# Reading a Nanobody Interface, Mutation by Mutation

The target was the polymerase nucleotidyl transferase domain-containing protein from unclassified Betaproteobacteria, and the binder was a nanobody, a single-domain antibody fragment.

Target sequence: MATDIVPIIAKMVRRIVRSCSPEKVILFGSHATGRADSDSDVDLLVVMKAVKSKARQEVALRMALRDFAIPKDIVVTTAEEFEWRKNVAGTIERPADRYGQVLYEKG

Starting binder sequence: QVQLVESGGGLVQPGGSLRLSCAASRSISSFWDMGWYRQAPGKERESVASHYFDGTTSYADSVKGRFTISRDNAKNTVYLQMNSLKPEDTAVYYCTTLDKSTFQRSWGQGTQVTVSS

Predicted complex (target, then binder):
């Protein structure tokens, strides 16, 4: 029997929200498009109002989620960068905006 | 595929209350979330309140303490109780759901809420 990934994603999203109070968490990649297999990463874009260092924030989030035994990829962006990068080819933000699914949004 | 039917909108004076309902054509157990967005004239659509499948809720800062989202699983319906309404709450309110297995989002046709004296 395959493990239901939805409860795991829900717990990950709740922990991200508690850890950094993001504006938005977006699922993108194969899980968002229904093309995931058992080896596919859970790809999450974390949109924050502000961040001093994206790399440090990404490391902090990966550490906070390390106990979840599933493959995952955590990318951090800011709300300002998301708004213009979503219109630029080659960015993570563009496919996340076009084909991703918002799993959490602060009001 | 998923049909969402909103009701409960209308015209109300400032300080008044309305209760919005959204009935879904499928079981609530199949959804990651059910919630409400709104769009005022000339503005972009914005999130108002969401009820996630694990019972967690979230609210826009502008409505916290005034609006309450709830669910009736037996009726496949989500409610938005809107109290202490202000003119700036005037908008078309859209119900939305995210399918748990496909991650496809569905939207209702919207219901108008107008807060005016």
């Amino acid at each position: 029997m395959a493990t239901d990934i939805v409860p795991i994603i829900a717990k990950m999203v709740r922990r991200i929200v508690r850890s950094c109070s993001p504006e938005k968490v977006i699922l993108f990649g194969s899980h968002a498009t229904g093309r995931a297999d058992s080896d596919s990463d859970v790809d999450l874009l974390v949109v924050m109002k502000a961040v001093k260092s994206k790399a440090r924030q990404e490391v902090a989030l990966r550490m906070a989620l390390r106990d979840f035994a599933i493959p995952k990829d955590i990318v951090v962006t800011t709300a300002e960068e998301f708004e213009w990068r979503k219109n630029v080819a080659g960015t993570i933000e563009r496919p996340a905006d076009r084909y991703g699914q918002v799993l959490y949004e602060k009001g | 595929q998923v049909q969402l039917v909103e009701s409960g909108g209308g015209l109300v004076q400032p300080g008044g209350s309305l209760r919005l309902s959204c009935a879904a054509s499928r079981s609530i157990s199949s959804f990651w979330d059910m919630g409400w967005y709104r769009q005022a004239p000339g503005k972009e659509r914005e999130s108002v309140a969401s009820h996630y499948f694990d019972g967690t809720t979230s609210y826009a800062d502008s409505v916290k303490g005034r609006f309450t989202i709830s669910r009736d699983n037996a009726k496949n319906t989500v409610y938005l109780q809107m109290n202490s309404l202000k003119p700036e709450d005037t908008a078309v309110y859209y119900c939305t759901t995210l399918d748990k297995s496909t991650f496809q989002r569905s939207w209702g046709q919207g219901t108008q809420v107008t807060v005016s004296s």

No binding was measured for anything described here: the structures and the outcomes alike are computed predictions. Residues are numbered sequentially along each chain, not by an antibody scheme.

The target site had two parts. One was a helix whose exposed face offered small and greasy residues (V6, I9, A10, V13, V17) interspersed with positive charges (K11, R14, R18). The other was a strand, Q101 to E105, running into a loop at K106 and G107, with L27 on a neighboring strand.

In the starting model, the binder's W32 (CDR1) covered V6, I9, A10 and L103 and hydrogen-bonded to the backbone of L103. In CDR2, F53 rested on V6 and A10, while Y52 lay against Y104. In CDR3, F103 filled a greasy patch at L27 and L103, L98 touched Q101, K100 touched V6, and R105 hydrogen-bonded to the backbone of V102. Framework residue Y37 hydrogen-bonded to E105.

## 1. F53Y/T56Y

The first candidate carried two CDR2 mutations. F53 sat on the target's V6 and A10; T56 had no steady target contact.

The interaction between the target and the F53Y/T56Y variant was predicted to benefit, and both mutations were carried forward. Y53 kept the contacts of F53, while Y56 now lay against R14 and Y104, and the binder's Y52 also reached R14. A likely reason is that a large aromatic ring at 56 covered surface that threonine was too small to reach, although the two mutations were not tested apart.

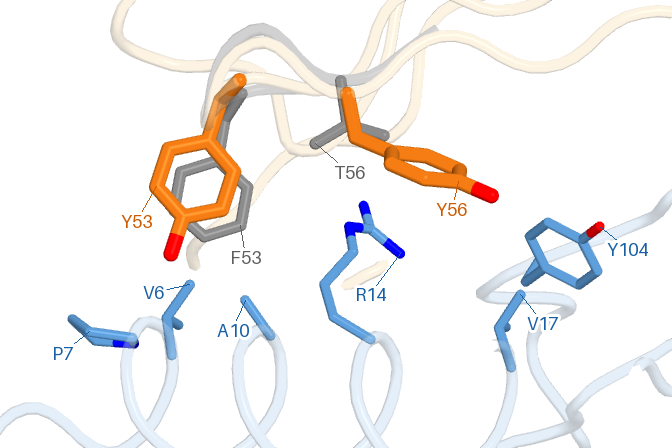
F53Y and T56Y near target residues V6, A10, R14 and Y104, with old side chains in gray, new ones in orange and target residues in blue. Here and below, any dashes link polar atoms that lie close in one sampled model; the text goes by what most predictions agree on, which may be fewer bonds.

## 2. W32Y

W32, in CDR1, covered V6, I9, A10 and L103 and hydrogen-bonded to the backbone of L103. The mutation exchanged one aromatic residue for a smaller one.

Predicted affinity class for W32Y: improved. Y32 joined the best design so far. It still touched V6, A10 and L103, but lost I9 and the hydrogen bond, while Y37 gained contact with E105 and Y56 let go of Y104. This tally does not explain the gain; perhaps the smaller ring was simply easier to accommodate.

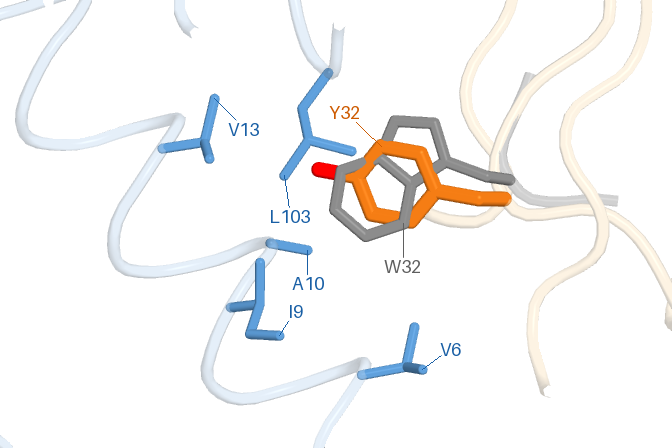
W32Y beside target residues V6, I9, A10 and L103.

## 3. L98Q/S101G

Both mutations fell in CDR3. L98 lay against the target's Q101, and S101 had no steady target contact.

The likely effect of L98Q/S101G was that binding would get weaker, by prediction, so neither mutation was kept. Q98 did hydrogen-bond to the backbone of V102, but F103 lost its backbone hydrogen bond to Q101 and R105 lost its bond to the backbone of V102. Glycine is flexible and may have loosened the loop, but the pair cannot be separated.

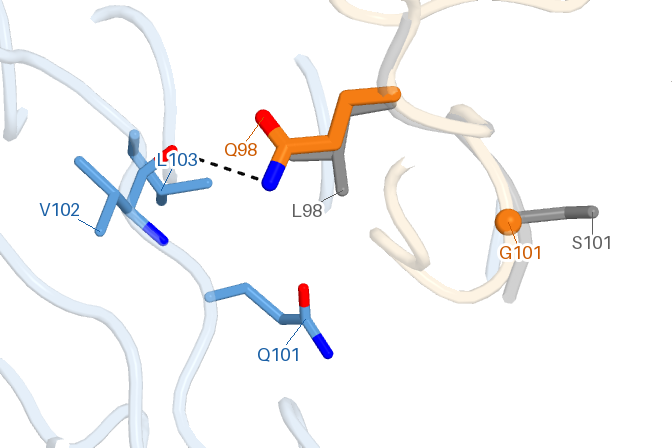
L98Q and S101G near target residues Q101, V102 and L103.

## 4. R105M

R105, in CDR3, hydrogen-bonded to the backbone of V102. Methionine is also long, but uncharged.

For R105M, binding to the target was predicted to be much lower, and R105 stayed. The model gave no trustworthy placement for this candidate, so new contacts cannot be read. Methionine cannot make the hydrogen bond that arginine made, which may be part of the cause.

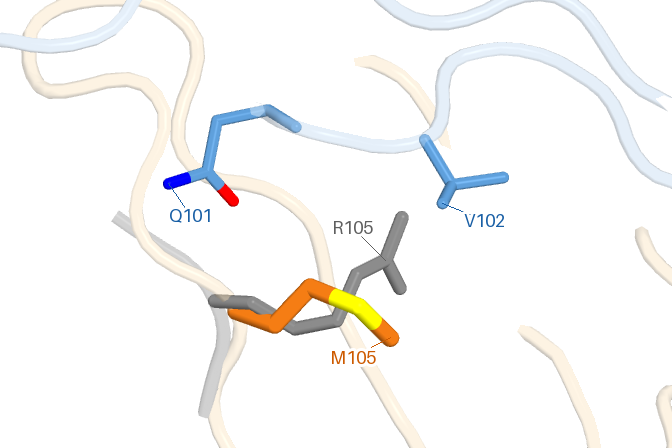
R105M near target residues Q101 and V102, with the variant laid onto the earlier design's pose.

## 5. D33S

D33, in CDR1, only grazed the target's V102. The mutation replaced a negative charge with a small, neutral polar group.

Given D33S, the model would expect diminished binding, and D33 was retained. S33 made no steady contact. Elsewhere, S47 and S58 gained hydrogen bonds to the backbone of G107, while Y32 and Y53 drew away from V6, and A60 from G107. With gains and losses this mixed, the contacts do not explain the result.

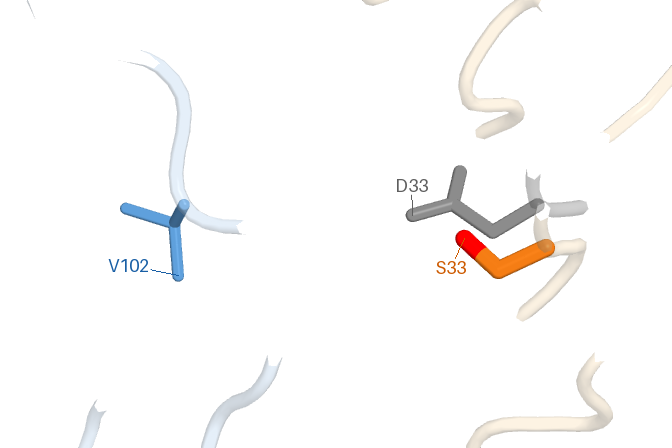
D33S beside target residue V102.

## 6. Y56S

In the best design so far, Y56 lay against R14. Serine would keep a hydroxyl there but remove the ring.

The interaction between the target and the Y56S variant was predicted to suffer badly, and Y56 stayed. No reliable pose emerged, so there are no new contacts to interpret. The loss of the large aromatic surface beside R14 is a reasonable suspect.

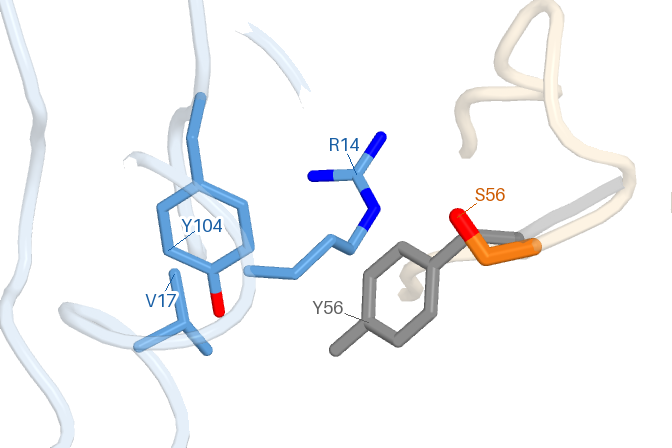
Y56S near target residues R14, V17 and Y104, with the variant laid onto the earlier design's pose.

## 7. K100F

K100, in CDR3, rested against V6. Phenylalanine would exchange its charge for a greasy ring.

Predicted affinity class for K100F: compromised. K100 was kept. F100 still touched V6, and Y32 gained a hydrogen bond to the backbone of L103, but Y32 and Y53 lost V6, and Y37 lost its packing against E105. The contacts give no clear reason; matching a greasy residue with a greasy neighbor was evidently not enough in the model.

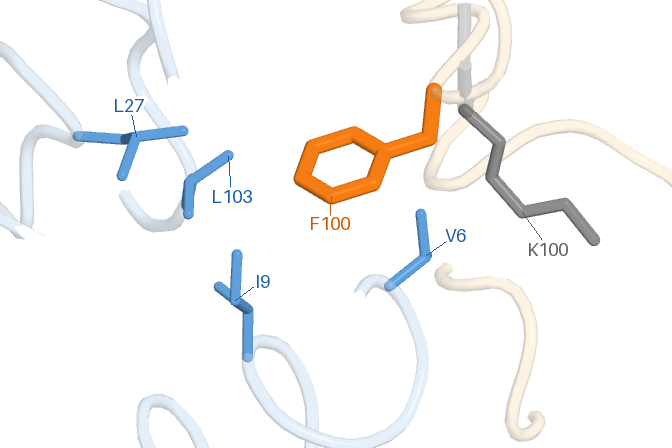
K100F near target residues V6, I9, L27 and L103.

## 8. Y56S/K100A

This candidate combined the serine at 56 with a trimmed side chain at 100. Before the change, Y56 lay against R14 and K100 against V6.

The likely effect of Y56S/K100A was that binding would get much weaker, by prediction, and the best design so far was unchanged. S56 hydrogen-bonded to R14, and A100 made only slight contact with V6. Y32 gained a bond to the backbone of L103, Y53 moved from V6 and A10 to P7, D54 reached R14, and Y37 lost E105. One hydrogen bond from S56 probably did not replace the surface of the lost ring, though K100A may have contributed.

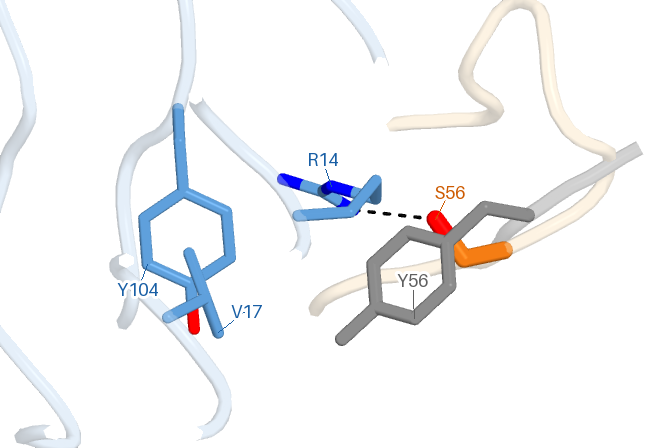
Y56S near target residues R14, V17 and Y104.

## 9. Y32I/Y56D

Two tyrosines were replaced together. Y32 covered V6, A10 and L103; Y56 lay against R14. Isoleucine is greasy but not aromatic, and aspartate is small and negatively charged.

For Y32I/Y56D, binding to the target was predicted to be much lower, so both tyrosines stayed. The model offered no dependable pose. Aspartate's charge might have suited R14, but losing two aromatic rings at once probably outweighed that; the share of each mutation is unknown.

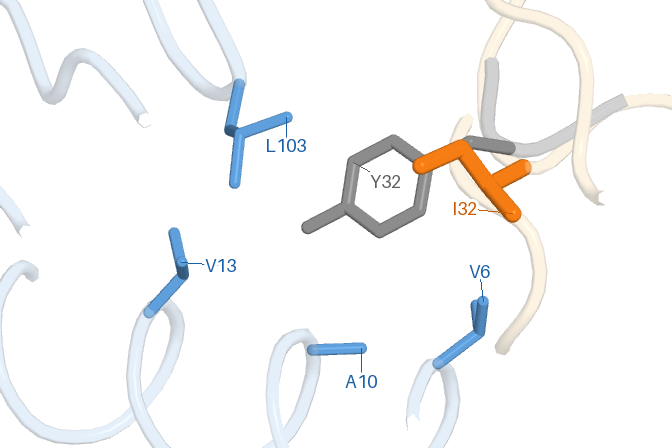
Y32I near target residues V6, A10, V13 and L103, with the variant laid onto the earlier design's pose.

## 10. D33S/L98Q

Two mutations already seen in other candidates were now paired. D33 only skimmed V102, and L98 lay against Q101.

Given D33S/L98Q, the model would expect much improved binding, and both mutations were carried forward. Q98 hydrogen-bonded to the backbone of V102, Y32 to that of L103, and S47 to that of G107. In exchange, Y32 and Y53 lost V6, and Y37 lost its packing on E105. The added polar contacts along the strand may have helped, but Q98 made the same bond in the weaker L98Q/S101G candidate, so the benefit seems to depend on the combination.

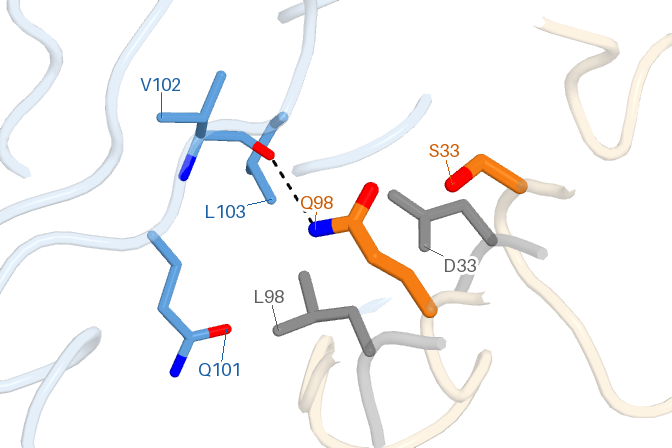
D33S and L98Q near target residues Q101, V102 and L103.

## 11. S58T

In the new best design, S58 (CDR2) touched and hydrogen-bonded to Y104, and also bonded to the backbone of G107. Threonine keeps the hydroxyl and adds a methyl group.

The interaction between the target and the S58T variant was predicted to suffer greatly, and S58 stayed. T58 still rested on Y104 but made neither hydrogen bond, and S47 and S50 lost their bonds to the backbone of G107. The extra bulk probably did not fit this close contact.

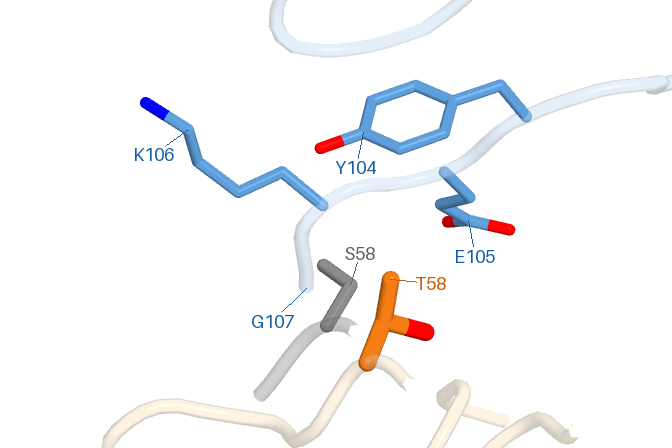
S58T near target residues Y104, E105, K106 and G107.

## 12. Y53R

Y53, in CDR2, rested on A10 of the target helix. Arginine would bring length and a positive charge.

Predicted affinity class for Y53R: compromised. Y53 was kept. R53 found no steady contact, and S58 lost its packing on Y104. A positive charge was probably unwelcome near a helix that already carries K11 and R14.

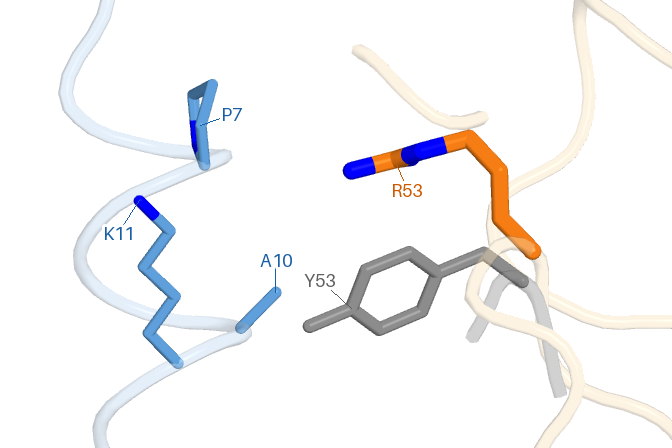
Y53R near target residues P7, A10 and K11.

## 13. Y56S

The serine mutation was now tested alone in the newer background, where Y56 covered more of the target: R14, V17, R18 and Y104.

The likely effect of Y56S was again that binding would get weaker, by prediction, and Y56 remained. S56 had no steady contact. S58 gained a hydrogen bond to the backbone of E105 and R105 one to that of V102, but S47 and S50 lost theirs to G107. Serine was probably too small to cover what the tyrosine ring had covered.

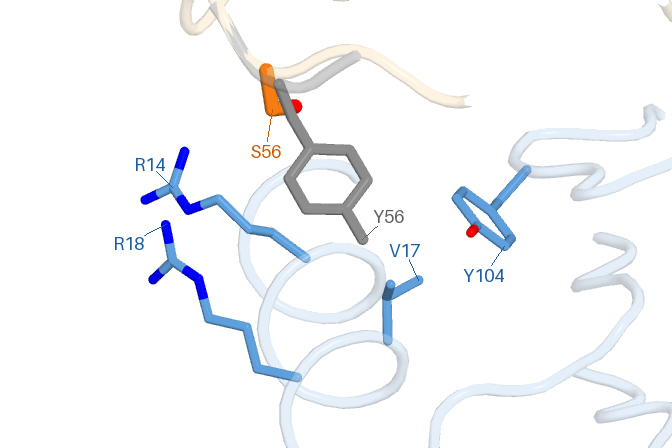
Y56S near target residues R14, V17, R18 and Y104.

## 14. S58K

S58 still held Y104 and the backbone of G107. Lysine would be far longer, and positively charged.

For S58K, binding to the target was predicted to be much lower, so S58 stayed. K58 was not short of contacts: it touched Y104 and K106 and hydrogen-bonded to the backbone of E105 and K106. However, S47 and S50 lost their bonds to G107. As with threonine, the likely problem was size at a close-fitting position.

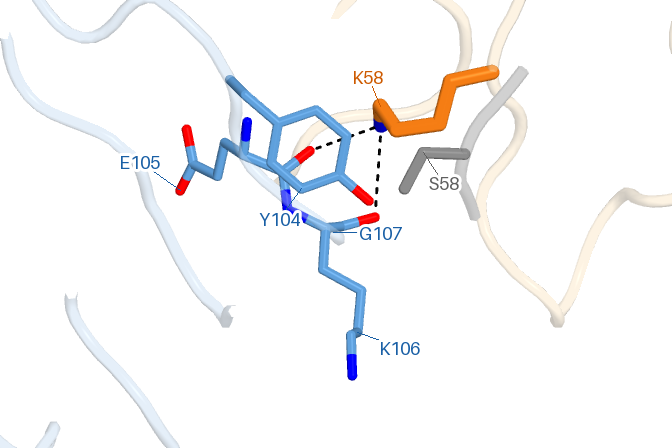
S58K near target residues Y104, E105, K106 and G107.

## 15. R105I

In this background R105 made only passing contact with V102. Isoleucine would remove its charge and shorten it.

Given R105I, the model would expect greatly diminished binding, and R105 was retained. I105 had no steady contact, Y56 lost V17, and F103 lost I9. Those losses look too small to explain so large a drop.

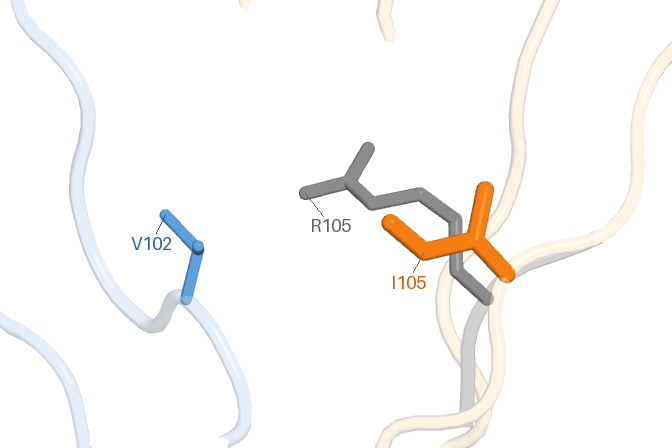
R105I beside target residue V102.

## 16. Y52M/K100V

Y52, in CDR2, lay against Y104 and hydrogen-bonded to the backbone of E105. K100 made only light contact with V6.

The interaction between the target and the Y52M/K100V variant was predicted to suffer greatly, and neither mutation was kept. M52 merely brushed L103, V100 touched V6 as lightly as before, and S47 lost its packing on G107. Methionine has neither the ring nor the hydroxyl of tyrosine, which probably mattered, though K100V cannot be cleared.

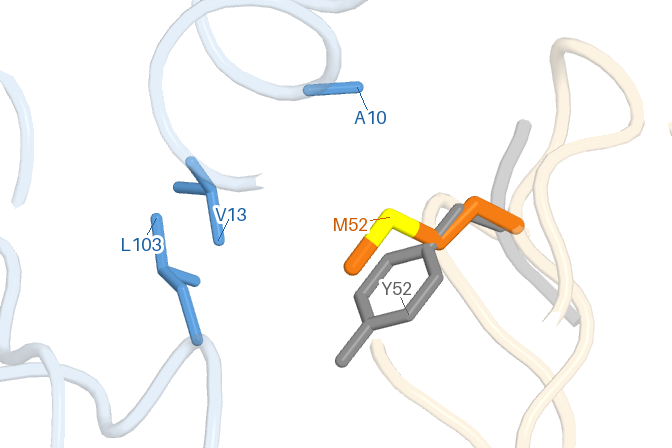
Y52M near target residues A10, V13 and L103, with the old binder laid onto the new pose.

## 17. Y52N/R105Y

Y52 held Y104 and the backbone of E105, while R105 just reached V102. Asparagine is polar but small; tyrosine at 105 is aromatic and uncharged.

Predicted affinity class for Y52N/R105Y: severely compromised. Both original residues stayed. Without a reliable pose, the new contacts are unknown. Asparagine lacks the ring that covered Y104, a plausible part of the loss, but the two mutations were not separated.

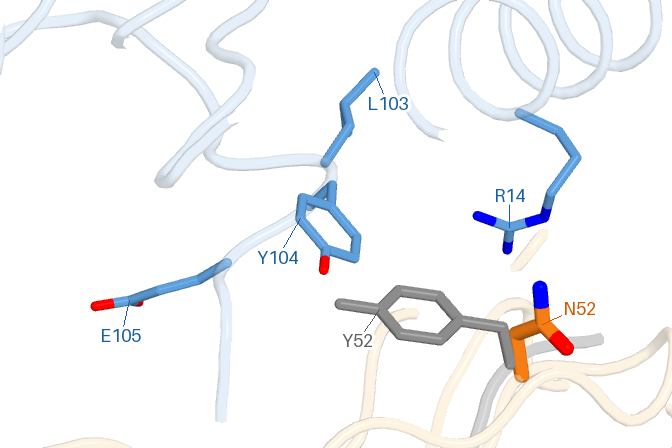
Y52N near target residues R14, L103, Y104 and E105, with the variant laid onto the earlier design's pose.

## 18. D54E/F103L

D54, in CDR2, formed a salt bridge with R14. F103, in CDR3, filled the greasy patch of V6, I9, L27 and L103. Both replacements were conservative: the same charge on a longer chain, and a greasy residue without the ring.

The likely effect of D54E/F103L was that binding would get much weaker, by prediction, and both mutations were dropped. E54 lay against A10 and K11, without the salt bridge to R14. L103 of the binder kept V6 and the target's L103, gained Q101, and lost I9 and L27. Losing both the ion pair and the aromatic bulk may explain the drop, in unknown proportions.

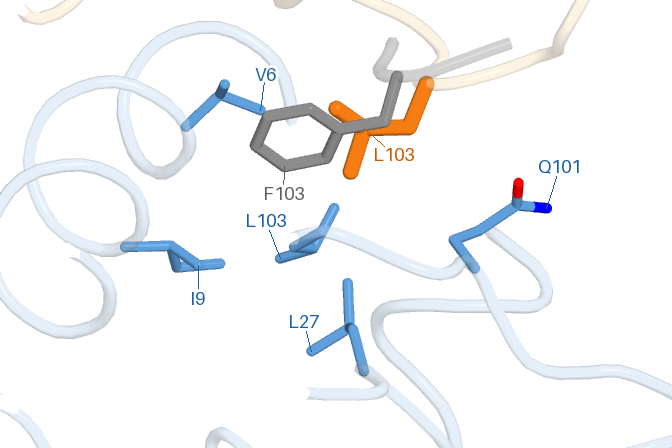
F103L near target residues V6, I9, L27, Q101 and L103.

## The final design

The best design overall was the one carrying F53Y, T56Y, W32Y, D33S and L98Q. It was predicted to bind far better than the starting nanobody.

Final binder sequence: QVQLVESGGGLVQPGGSLRLSCAASRSISSFYSMGWYRQAPGKERESVASHYYDGYTSYADSVKGRFTISRDNAKNTVYLQMNSLKPEDTAVYYCTTQDKSTFQRSWGQGTQVTVSS

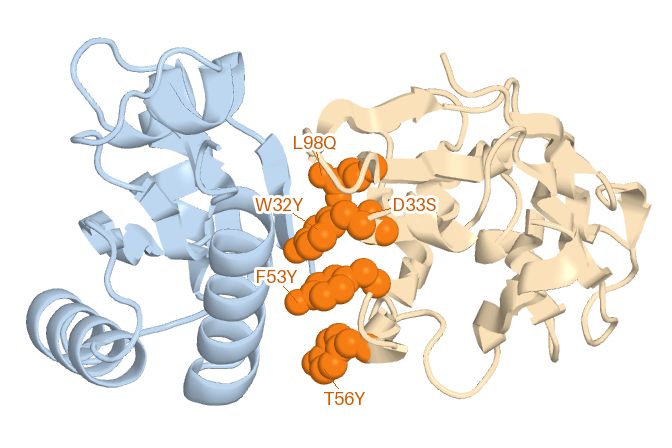
The whole final complex, with the target in pale blue, the binder in pale orange, and the side chains that differ from the start as orange spheres.

## What this target wants from a binder

The predictions favor aromatic residues over the helix and the adjoining strand. The clearest case is position 56: tyrosine covered R14, V17, R18 and Y104, and serine alone was worse in two backgrounds. At 32, tyrosine was preferred to tryptophan. At 53, tyrosine was preferred to arginine, though its advantage over phenylalanine was never isolated. Y52 and F103 also appear to need their rings, but they were changed only alongside other residues.

Near Y104 and G107, the predictions favor a small hydroxyl residue. S58 should stay serine, since both threonine and lysine were much worse. S47 and S50, never mutated, also bonded to the backbone of G107.

Charge seems to matter in places. D54 paired with R14 and D61 with K106, but D61 was never tested and D54 only together with F103. R105 is best left alone: methionine and isoleucine were each much worse, for reasons its slight contacts do not reveal. K100 is also best kept, since phenylalanine was worse and the smaller replacements were tried only in losing pairs.

Finally, S33 and Q98 are best treated as a pair. D33S alone was worse, L98Q was never tried alone, and together they gave a large predicted gain. What to avoid, then, is shrinking the aromatic residues, enlarging S58, adding positive charge at 53, and assuming that a mutation will act the same way in every background.